Biochemist: Which surface of the target does the binder cover? Here are the starting sequences.

Target, the FAD assembly factor SdhE from Alphaproteobacteria: MINYKNNLKKKILFRLIYTGTKESDILFKKYFINKIEDFNLEELNTIIQILSEFSDTEILSLLKKETINNKYDSFINKIIEK

Binder, a nanobody: QVQLVESGGGLVQPGGSLRLSCAASRSDISNDPVGWYRQAPGKERESVASHLFPGAISYADSVKGRFTISRDNAKNTVYLQMNSLKPEDTAVYYCTTWDDDEEEPSWGQGTQVTVSS

In silico complex, binder last:
Amino acid sequence: MINYKNNLKKKILFRLIYTGTKESDILFKKYFINKIEDFNLEELNTIIQILSEFSDTEILSLLKKETINNKYDSFINKIIEK
Amino acid sequence: QVQLVESGGGLVQPGGSLRLSCAASRSDISNDPVGWYRQAPGKERESVASHLFPGAISYADSVKGRFTISRDNAKNTVYLQMNSLKPEDTAVYYCTTWDDDEEEPSWGQGTQVTVSS
Repeated sequence: MINYKNNLKKKILFRLIYTGTKESDILFKKYFINKIEDFNLEELNTIIQILSEFSDTEILSLLKKETINNKYDSFINKIIEK
Repeated sequence: QVQLVESGGGLVQPGGSLRLSCAASRSDISNDPVGWYRQAPGKERESVASHLFPGAISYADSVKGRFTISRDNAKNTVYLQMNSLKPEDTAVYYCTTWDDDEEEPSWGQGTQVTVSS
């Protein structure tokens, strides 16, 4: 059975599990993968937007606070704080 | 059990172009995420491009602006258009997808791309 929310979760996992570096694997697991069941639909859509706009390296930089994106800064801070 | 077959690799000079194809069979992949990865000898496999759905496409920094992933759902096929090729793009290129019925992603066997003068 496929529903929209579960379809979004699988696509996020697909995009994030195969990153190619240990550092991104660790942080993506910590902030996205381990929490995947706790995100609501709006949060899942925001994650999809981030994944579509940024490379793994850029996302890693945002999570480490090495760069700031004005559009997503509030959401990134929320993800980091749990 | 989706089967993926990559094609379109070959030898090309720097600055050249290639178009890779990934034909899927045994399952319709129109609604499944797809991606392209590459692996050069002695290096780790790395993500090149992913297409989660029409509004969710991402690229590695090293290929952004030069490579384009696309789908033709009528042909159950995924493409990677590679322009402005560089020697560092030399690798075996793999397509992958994750069918809703599978516990793990499926991978093709790969196609060799060699960029050399």

Structural biologist: Mainly a helical face where the target's Phe14 lies among basic Lys10, Lys11 and Arg15, along with Tyr18 in the following loop and Ile48 on another helix. Numbering is sequential along each chain, rather than by an antibody scheme. All structures and outcomes here are computed, not measured. Each mutant is compared with the parent, the best design so far.

Biochemist: Does P33I give the target a stronger partner than the starting design?

Structural biologist: No, a weaker one is predicted. Pro33, in the binder's CDR1, rests against the target's Lys11 and Phe14. Isoleucine is also hydrophobic, but the mutant has no reliable placement, so contacts cannot explain the loss.

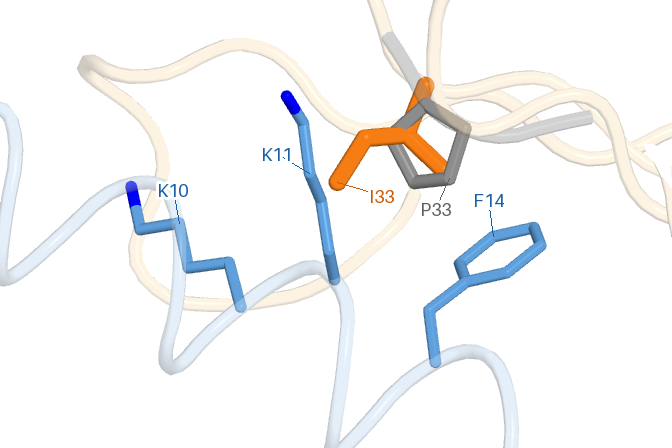
P33I near the target's Lys10, Lys11 and Phe14, with the old side chain gray, the new one orange and target residues blue. In every panel, a dashed line is a polar contact in that particular model; the description keeps to bonds found in a majority of the models.

Biochemist: Does D100E weaken or strengthen binding?

Structural biologist: It strengthens predicted binding and becomes the parent. In CDR3, Asp100 has a backbone hydrogen bond to the target's Lys10, whereas Glu100 forms a salt bridge with it, probably thanks to its longer reach. The binder's Leu52 loses a backbone hydrogen bond to the target's Lys11, but new packing appears against the target's Ile17, Leu51 and Ser52.

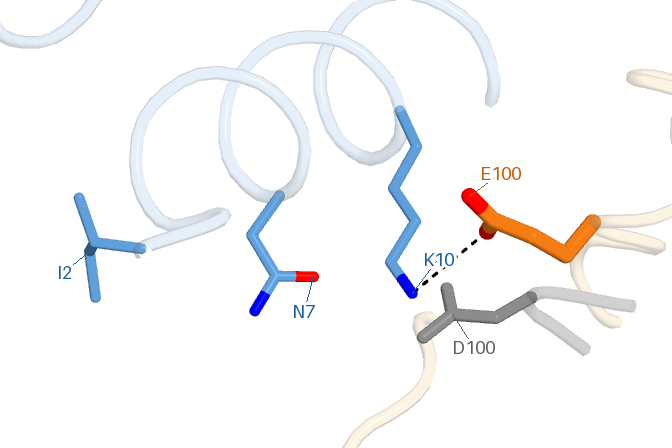
D100E with the target's Ile2, Asn7 and Lys10.

Biochemist: On this parent, is the P33I mutant predicted to bind more strongly?

Structural biologist: No, far more weakly. Pro33 here touches the target's Lys10, Lys11 and Phe14, and replacing it again leaves the binding orientation uncertain. Glu100 alone does not make isoleucine acceptable.

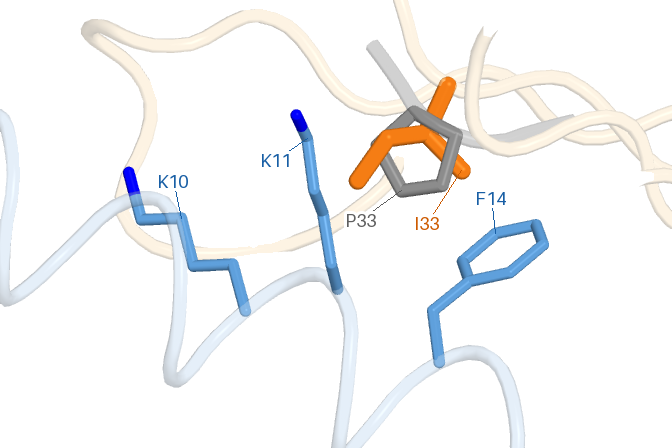
P33I beside the target's Lys10, Lys11 and Phe14.

Biochemist: Is Y59F+T96F a better binder than the parent?

Structural biologist: No, it is predicted to be much poorer. The binder's Tyr59, in CDR2, has no consistent target contact, while Thr96 in CDR3 lies against the target's Phe14. A ring there might crowd the interface, but no dependable complex emerges, and neither substitution is isolated.

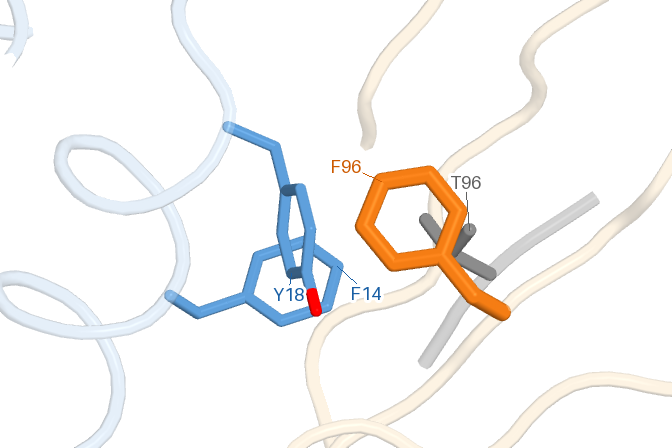
T96F near the target's Phe14 and Tyr18.

Biochemist: Does P33T+L52D+T97I make a stronger partner?

Structural biologist: No, a far weaker one in the prediction, with no clear docking position. Besides losing Pro33, the binder loses Leu52, which packs from CDR2 against the target's Lys11, Arg15 and Leu51. Aspartate suits the nearby charges but probably cannot replace that nonpolar surface. The binder's Thr97 only grazes the target's Phe14. Any of the three could contribute.

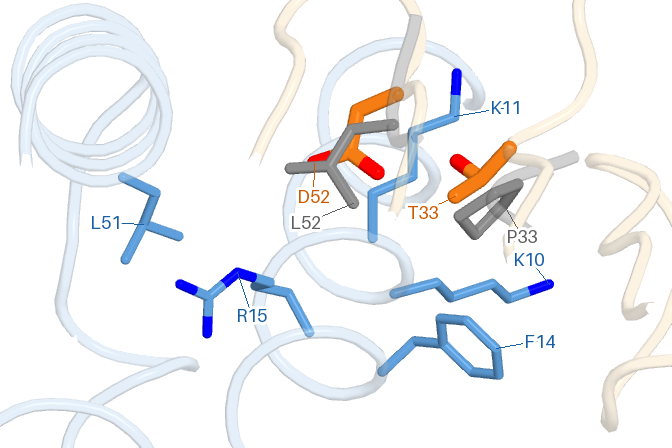
L52D and P33T with the target's Lys10, Lys11, Phe14, Arg15 and Leu51.

Biochemist: Does P33I+S58V+T96Y weaken or strengthen binding?

Structural biologist: It greatly weakens predicted binding. Valine lacks the hydroxyl that lets Ser58, in CDR2, hydrogen-bond to the target's Arg15, and the other substitutions alter residues touching the target's Phe14. Without a trustworthy model, the cause stays open.

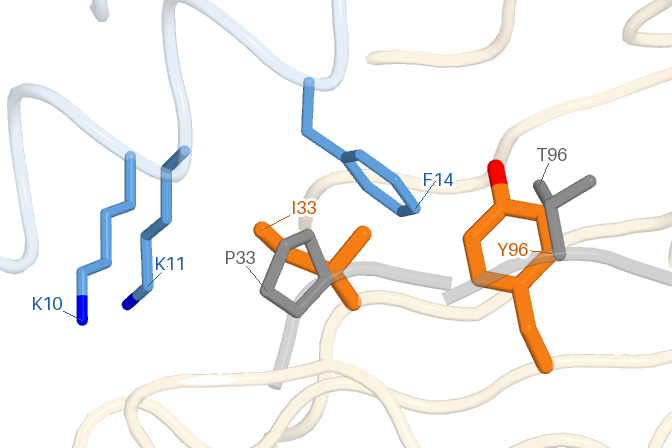
P33I and T96Y near the target's Lys10, Lys11 and Phe14.

Biochemist: Is the F53D mutant predicted to bind more strongly?

Structural biologist: No, it appears comparable, so the parent stays. In CDR2, Phe53 packs against the target's Ile48, whereas Asp53 forms a salt bridge with the target's Lys11. Contacts with the target's Ser52 and Thr57 also disappear. The new charge pair seems roughly to offset those losses.

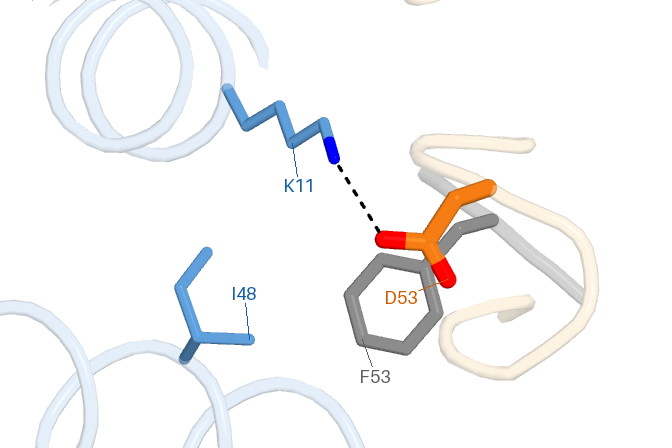
F53D with the target's Lys11 and Ile48.

Biochemist: Is P33I+F53D+A56L a better binder than the parent?

Structural biologist: Yes, it is predicted to be better, and it becomes the parent. Ile33 keeps proline's contacts with the target's Lys10, Lys11 and Phe14, and Asp53 again pairs with Lys11. In CDR2, Ala56 touches the target's Ser52, but Leu56 also reaches Ile48, plausibly replacing the packing Phe53 supplied.

The binder shifts: its framework Tyr37 moves a hydrogen bond from the backbone of the target's Tyr18 to that of Phe14, and its Asp32 loses a salt bridge with the target's Lys10. Whether Ile33 is tolerated evidently depends on context.

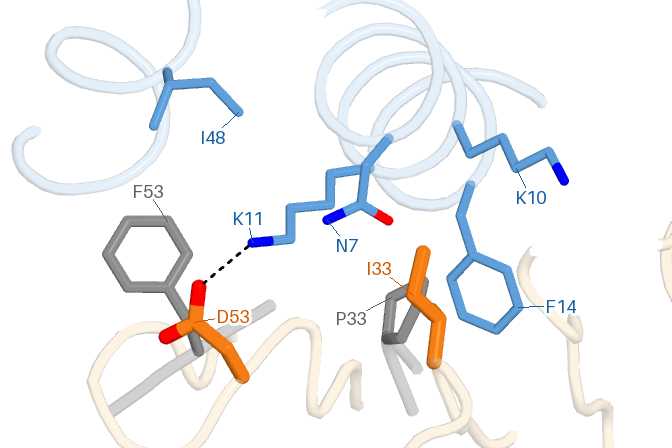
P33I and F53D with the target's Asn7, Lys10, Lys11, Phe14 and Ile48.

Biochemist: Does E102S give the target a stronger partner?

Structural biologist: No, a weaker one is expected. Glu102 in CDR3 makes a backbone hydrogen bond to the target's Lys10, while Ser102 makes no lasting contact. The binder's Asp99 and Glu100 lose their backbone bonds to that lysine too, although Glu100 gains a salt bridge. The glutamate at 102 may help hold the loop around this positive charge.

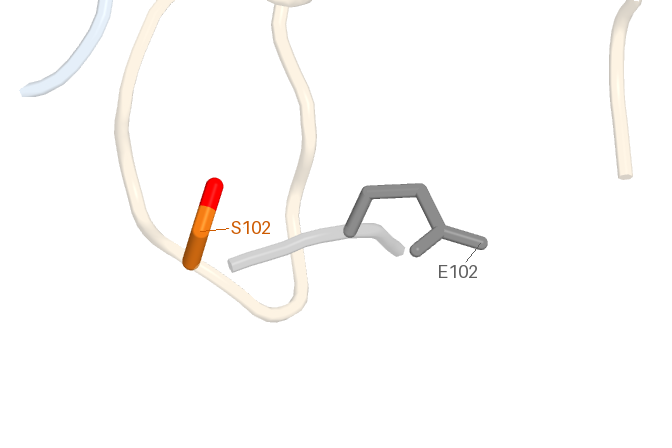
E102S, with the old binder overlaid on the new pose and no target residue close enough to draw.

Biochemist: Does I33W+T96Y weaken or strengthen binding?

Structural biologist: It weakens it, by prediction. Unlike Ile33, Trp33 misses the target's Lys10 and Phe14, keeping Lys11 and reaching Ile48. Tyr96 touches the target's Phe14, as threonine does. The binder shifts, gaining some contacts but losing framework packing on the target's Tyr18 and Gly20. The added bulk may displace it, though neither ring can be singled out.

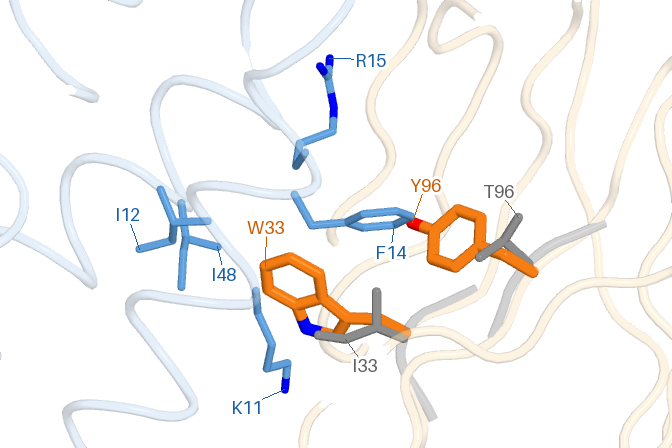
I33W and T96Y near the target's Lys11, Ile12, Phe14, Arg15 and Ile48, with the old binder overlaid on the new pose.

Biochemist: Is the L56A mutant predicted to bind more strongly?

Structural biologist: No, much more weakly. Leu56 covers the target's Ile48 and Ser52, while Ala56 holds on to neither. This reversal isolates leucine's importance in the parent, probably because Asp53 leaves that hydrophobic patch for position 56 to cover.

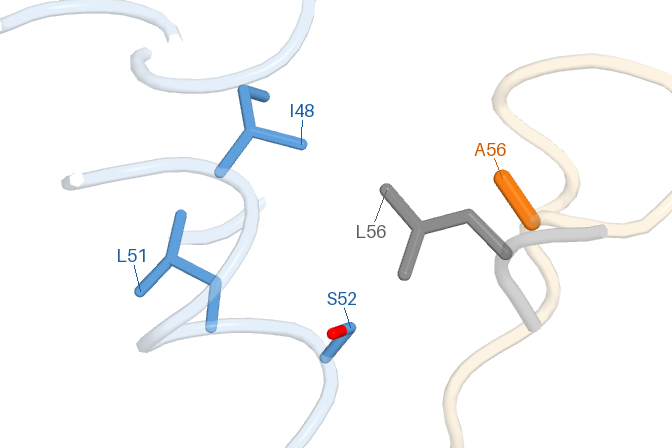
L56A beside the target's Ile48, Leu51 and Ser52.

Biochemist: Is L56D+W98Q a better binder than the parent?

Structural biologist: No, the prediction is far poorer. Asp56 loses leucine's contact with the target's Ile48 and only brushes Ser52. In CDR3, Trp98 spans the target's Lys10, Leu13 and Phe14, but Gln98 misses Leu13. The binder's Asp99 also loses its backbone bond to that lysine. Both substitutions put polar groups at hydrophobic patches, a likely shared cost.

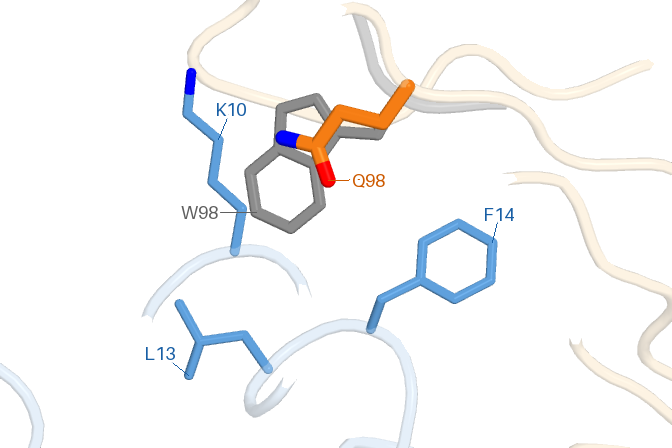
W98Q with the target's Lys10, Leu13 and Phe14.

Biochemist: Does D99T+D101Y make a stronger partner?

Structural biologist: No, an equivalent one is predicted, and the parent stays. Thr99 keeps aspartate's hydrogen bond to the target's Lys10, which uses the binder's backbone. Asp101 skims the target's Met1, Ile2 and Lys10, and Tyr101 skims only Lys10. These two CDR3 charges seem dispensable.

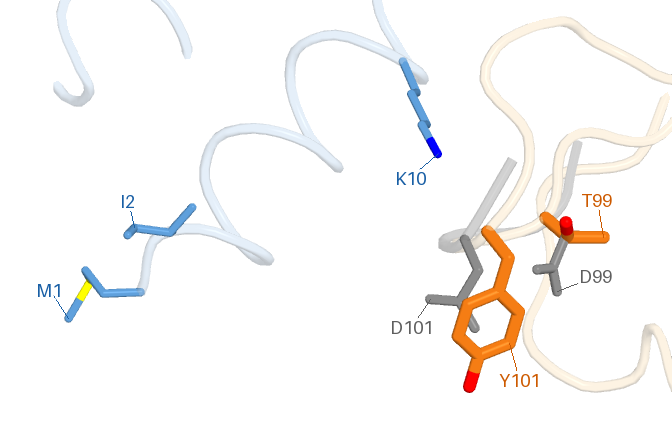
D99T and D101Y near the target's Met1, Ile2 and Lys10.

Biochemist: Does T96E+W98Q weaken or strengthen binding?

Structural biologist: Predicted binding weakens sharply, and the binder docks differently. Both positions leave the target's Phe14. Glu96 bonds with the target's Asn7 and Lys11, while Gln98 contacts its Tyr4 and Asn7. Even with a salt bridge, these new contacts apparently cannot replace the original packing.

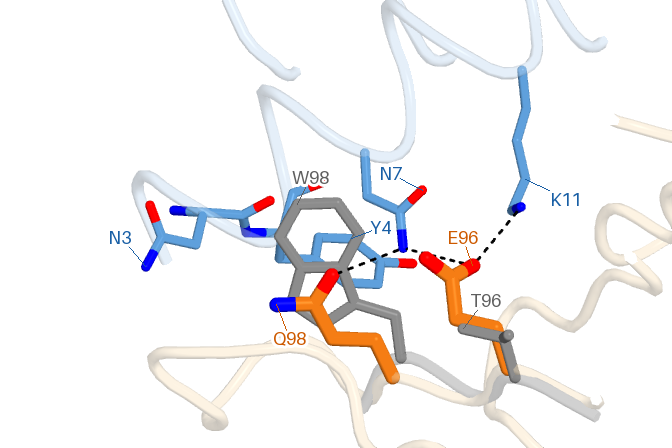
W98Q and T96E near the target's Asn3, Tyr4, Asn7 and Lys11, with the old binder overlaid on the new pose.

Biochemist: Is the S58G+T96I+E102I mutant predicted to bind more strongly?

Structural biologist: No, far more weakly. In the parent, these positions contact the target's Arg15, Phe14 and Lys10, respectively. The mutant has no convincing bound arrangement. Losing Glu102 may contribute, as E102S suggests, but the effects cannot be separated.

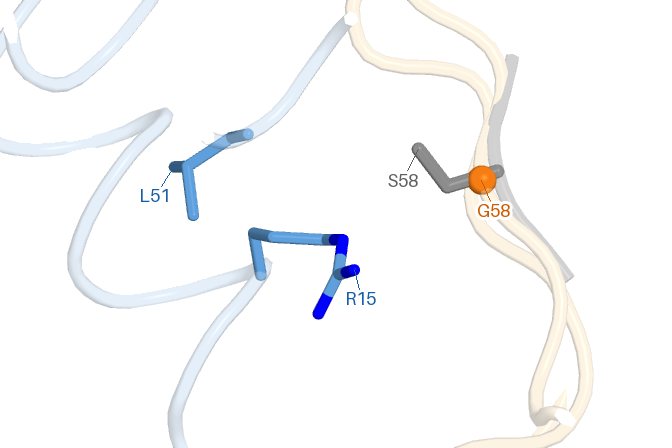
S58G near the target's Arg15 and Leu51.

Biochemist: Is S58L+E100D a better binder than the parent?

Structural biologist: Yes, it is predicted to be better, and it becomes the parent. Leu58 gives up serine's hydrogen bond to the target's Arg15, but still packs against that residue and adds Leu51. Returning to Asp100 keeps the backbone bond to the target's Lys10 and drops a contact with Ile2. Extra hydrophobic packing is a plausible explanation, although neither substitution is tested alone here.

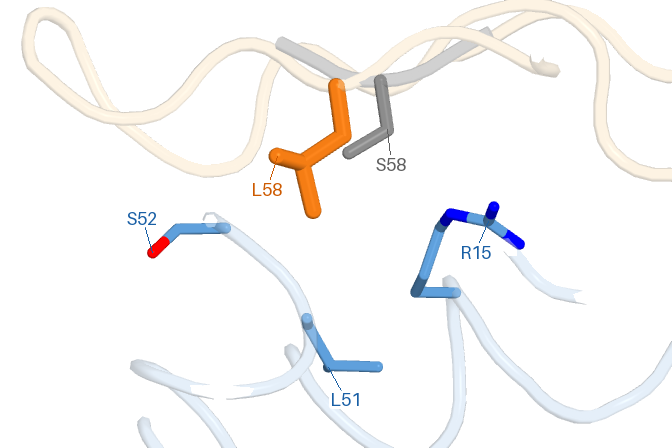
S58L with the target's Arg15, Leu51 and Ser52.

Biochemist: Does I33Y+S50L give the target a stronger partner?

Structural biologist: No, a much weaker one is computed. Tyr33 retains isoleucine's contacts with the target's Lys10, Lys11 and Phe14. In CDR2, Ser50 touches the target's Phe14, and Leu50 adds Arg15. However, the binder's Tyr37 loses its packing on that phenylalanine, and its Glu46 leaves the target's Thr19 and Gly20. Despite new contacts with the target's Ile17, the larger side chains may unseat the framework.

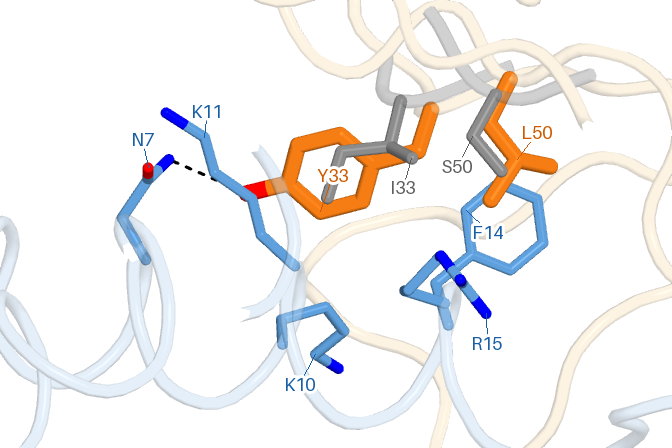
I33Y and S50L with the target's Asn7, Lys10, Lys11, Phe14 and Arg15.

Biochemist: Does V34H+L52F+Y59K weaken or strengthen binding?

Structural biologist: It is predicted to weaken binding greatly. The binder's Leu52 sits against the target's Lys11 and Phe14, while its Val34 and Tyr59 make only glancing contacts. Phenylalanine might fit poorly, or histidine might disturb the nanobody's fold, but the placement is too uncertain to tell.

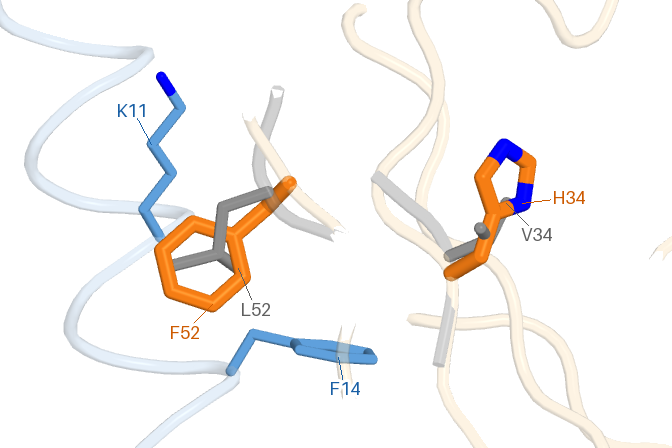
L52F and V34H near the target's Lys11 and Phe14.

Biochemist: Which design is best overall?

Structural biologist: The one carrying P33I+F53D+A56L+S58L, with position 100 back to aspartate. It is predicted to bind far better than the start, with moderate confidence in the modelled interface.

Final binder: QVQLVESGGGLVQPGGSLRLSCAASRSDISNDIVGWYRQAPGKERESVASHLDPGLILYADSVKGRFTISRDNAKNTVYLQMNSLKPEDTAVYYCTTWDDDEEEPSWGQGTQVTVSS

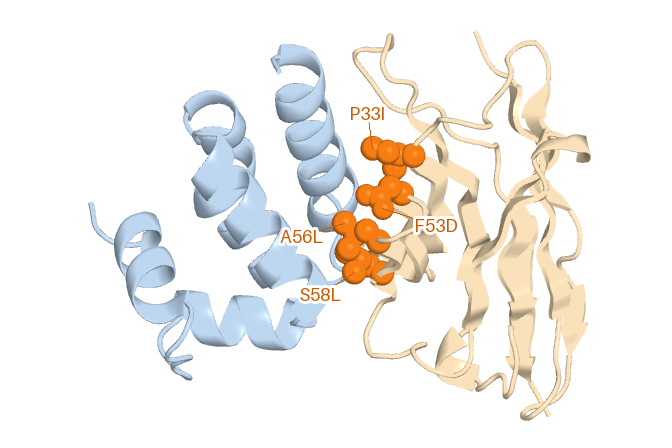
The final complex, with the target pale blue, the binder pale orange and side chains that differ from the start as orange spheres.

Biochemist: What does this target want from a binder?

Structural biologist: The predictions favor close packing around the target's Phe14, supplied by the binder's hydrophobic Ile33 and Leu52, aromatic Tyr37 and Trp98, and small Ser50 and Thr96. They favor leucine at binder position 56 to cover the target's Ile48 and, less certainly, at 58 to reach its Leu51.

Around that core, the binder's Asp53 pairs with the target's Lys11, a useful arrangement when Leu56 is present. The backbone at binder positions 99, 100 and 102 holds the target's Lys10; glutamate is favored at 102, while 99 and 101 appear flexible in identity. Framework residues 44 to 47 and Trp107 cover the target's loop from Tyr18 to Lys22.

The predictions discourage shrinking the binder's Leu56, making its Leu52 or Trp98 polar, and adding bulk at 50 or 96 or aromatic rings at 33. Apart from Leu56, those warnings come from combined substitutions, so they are less firm for any single position.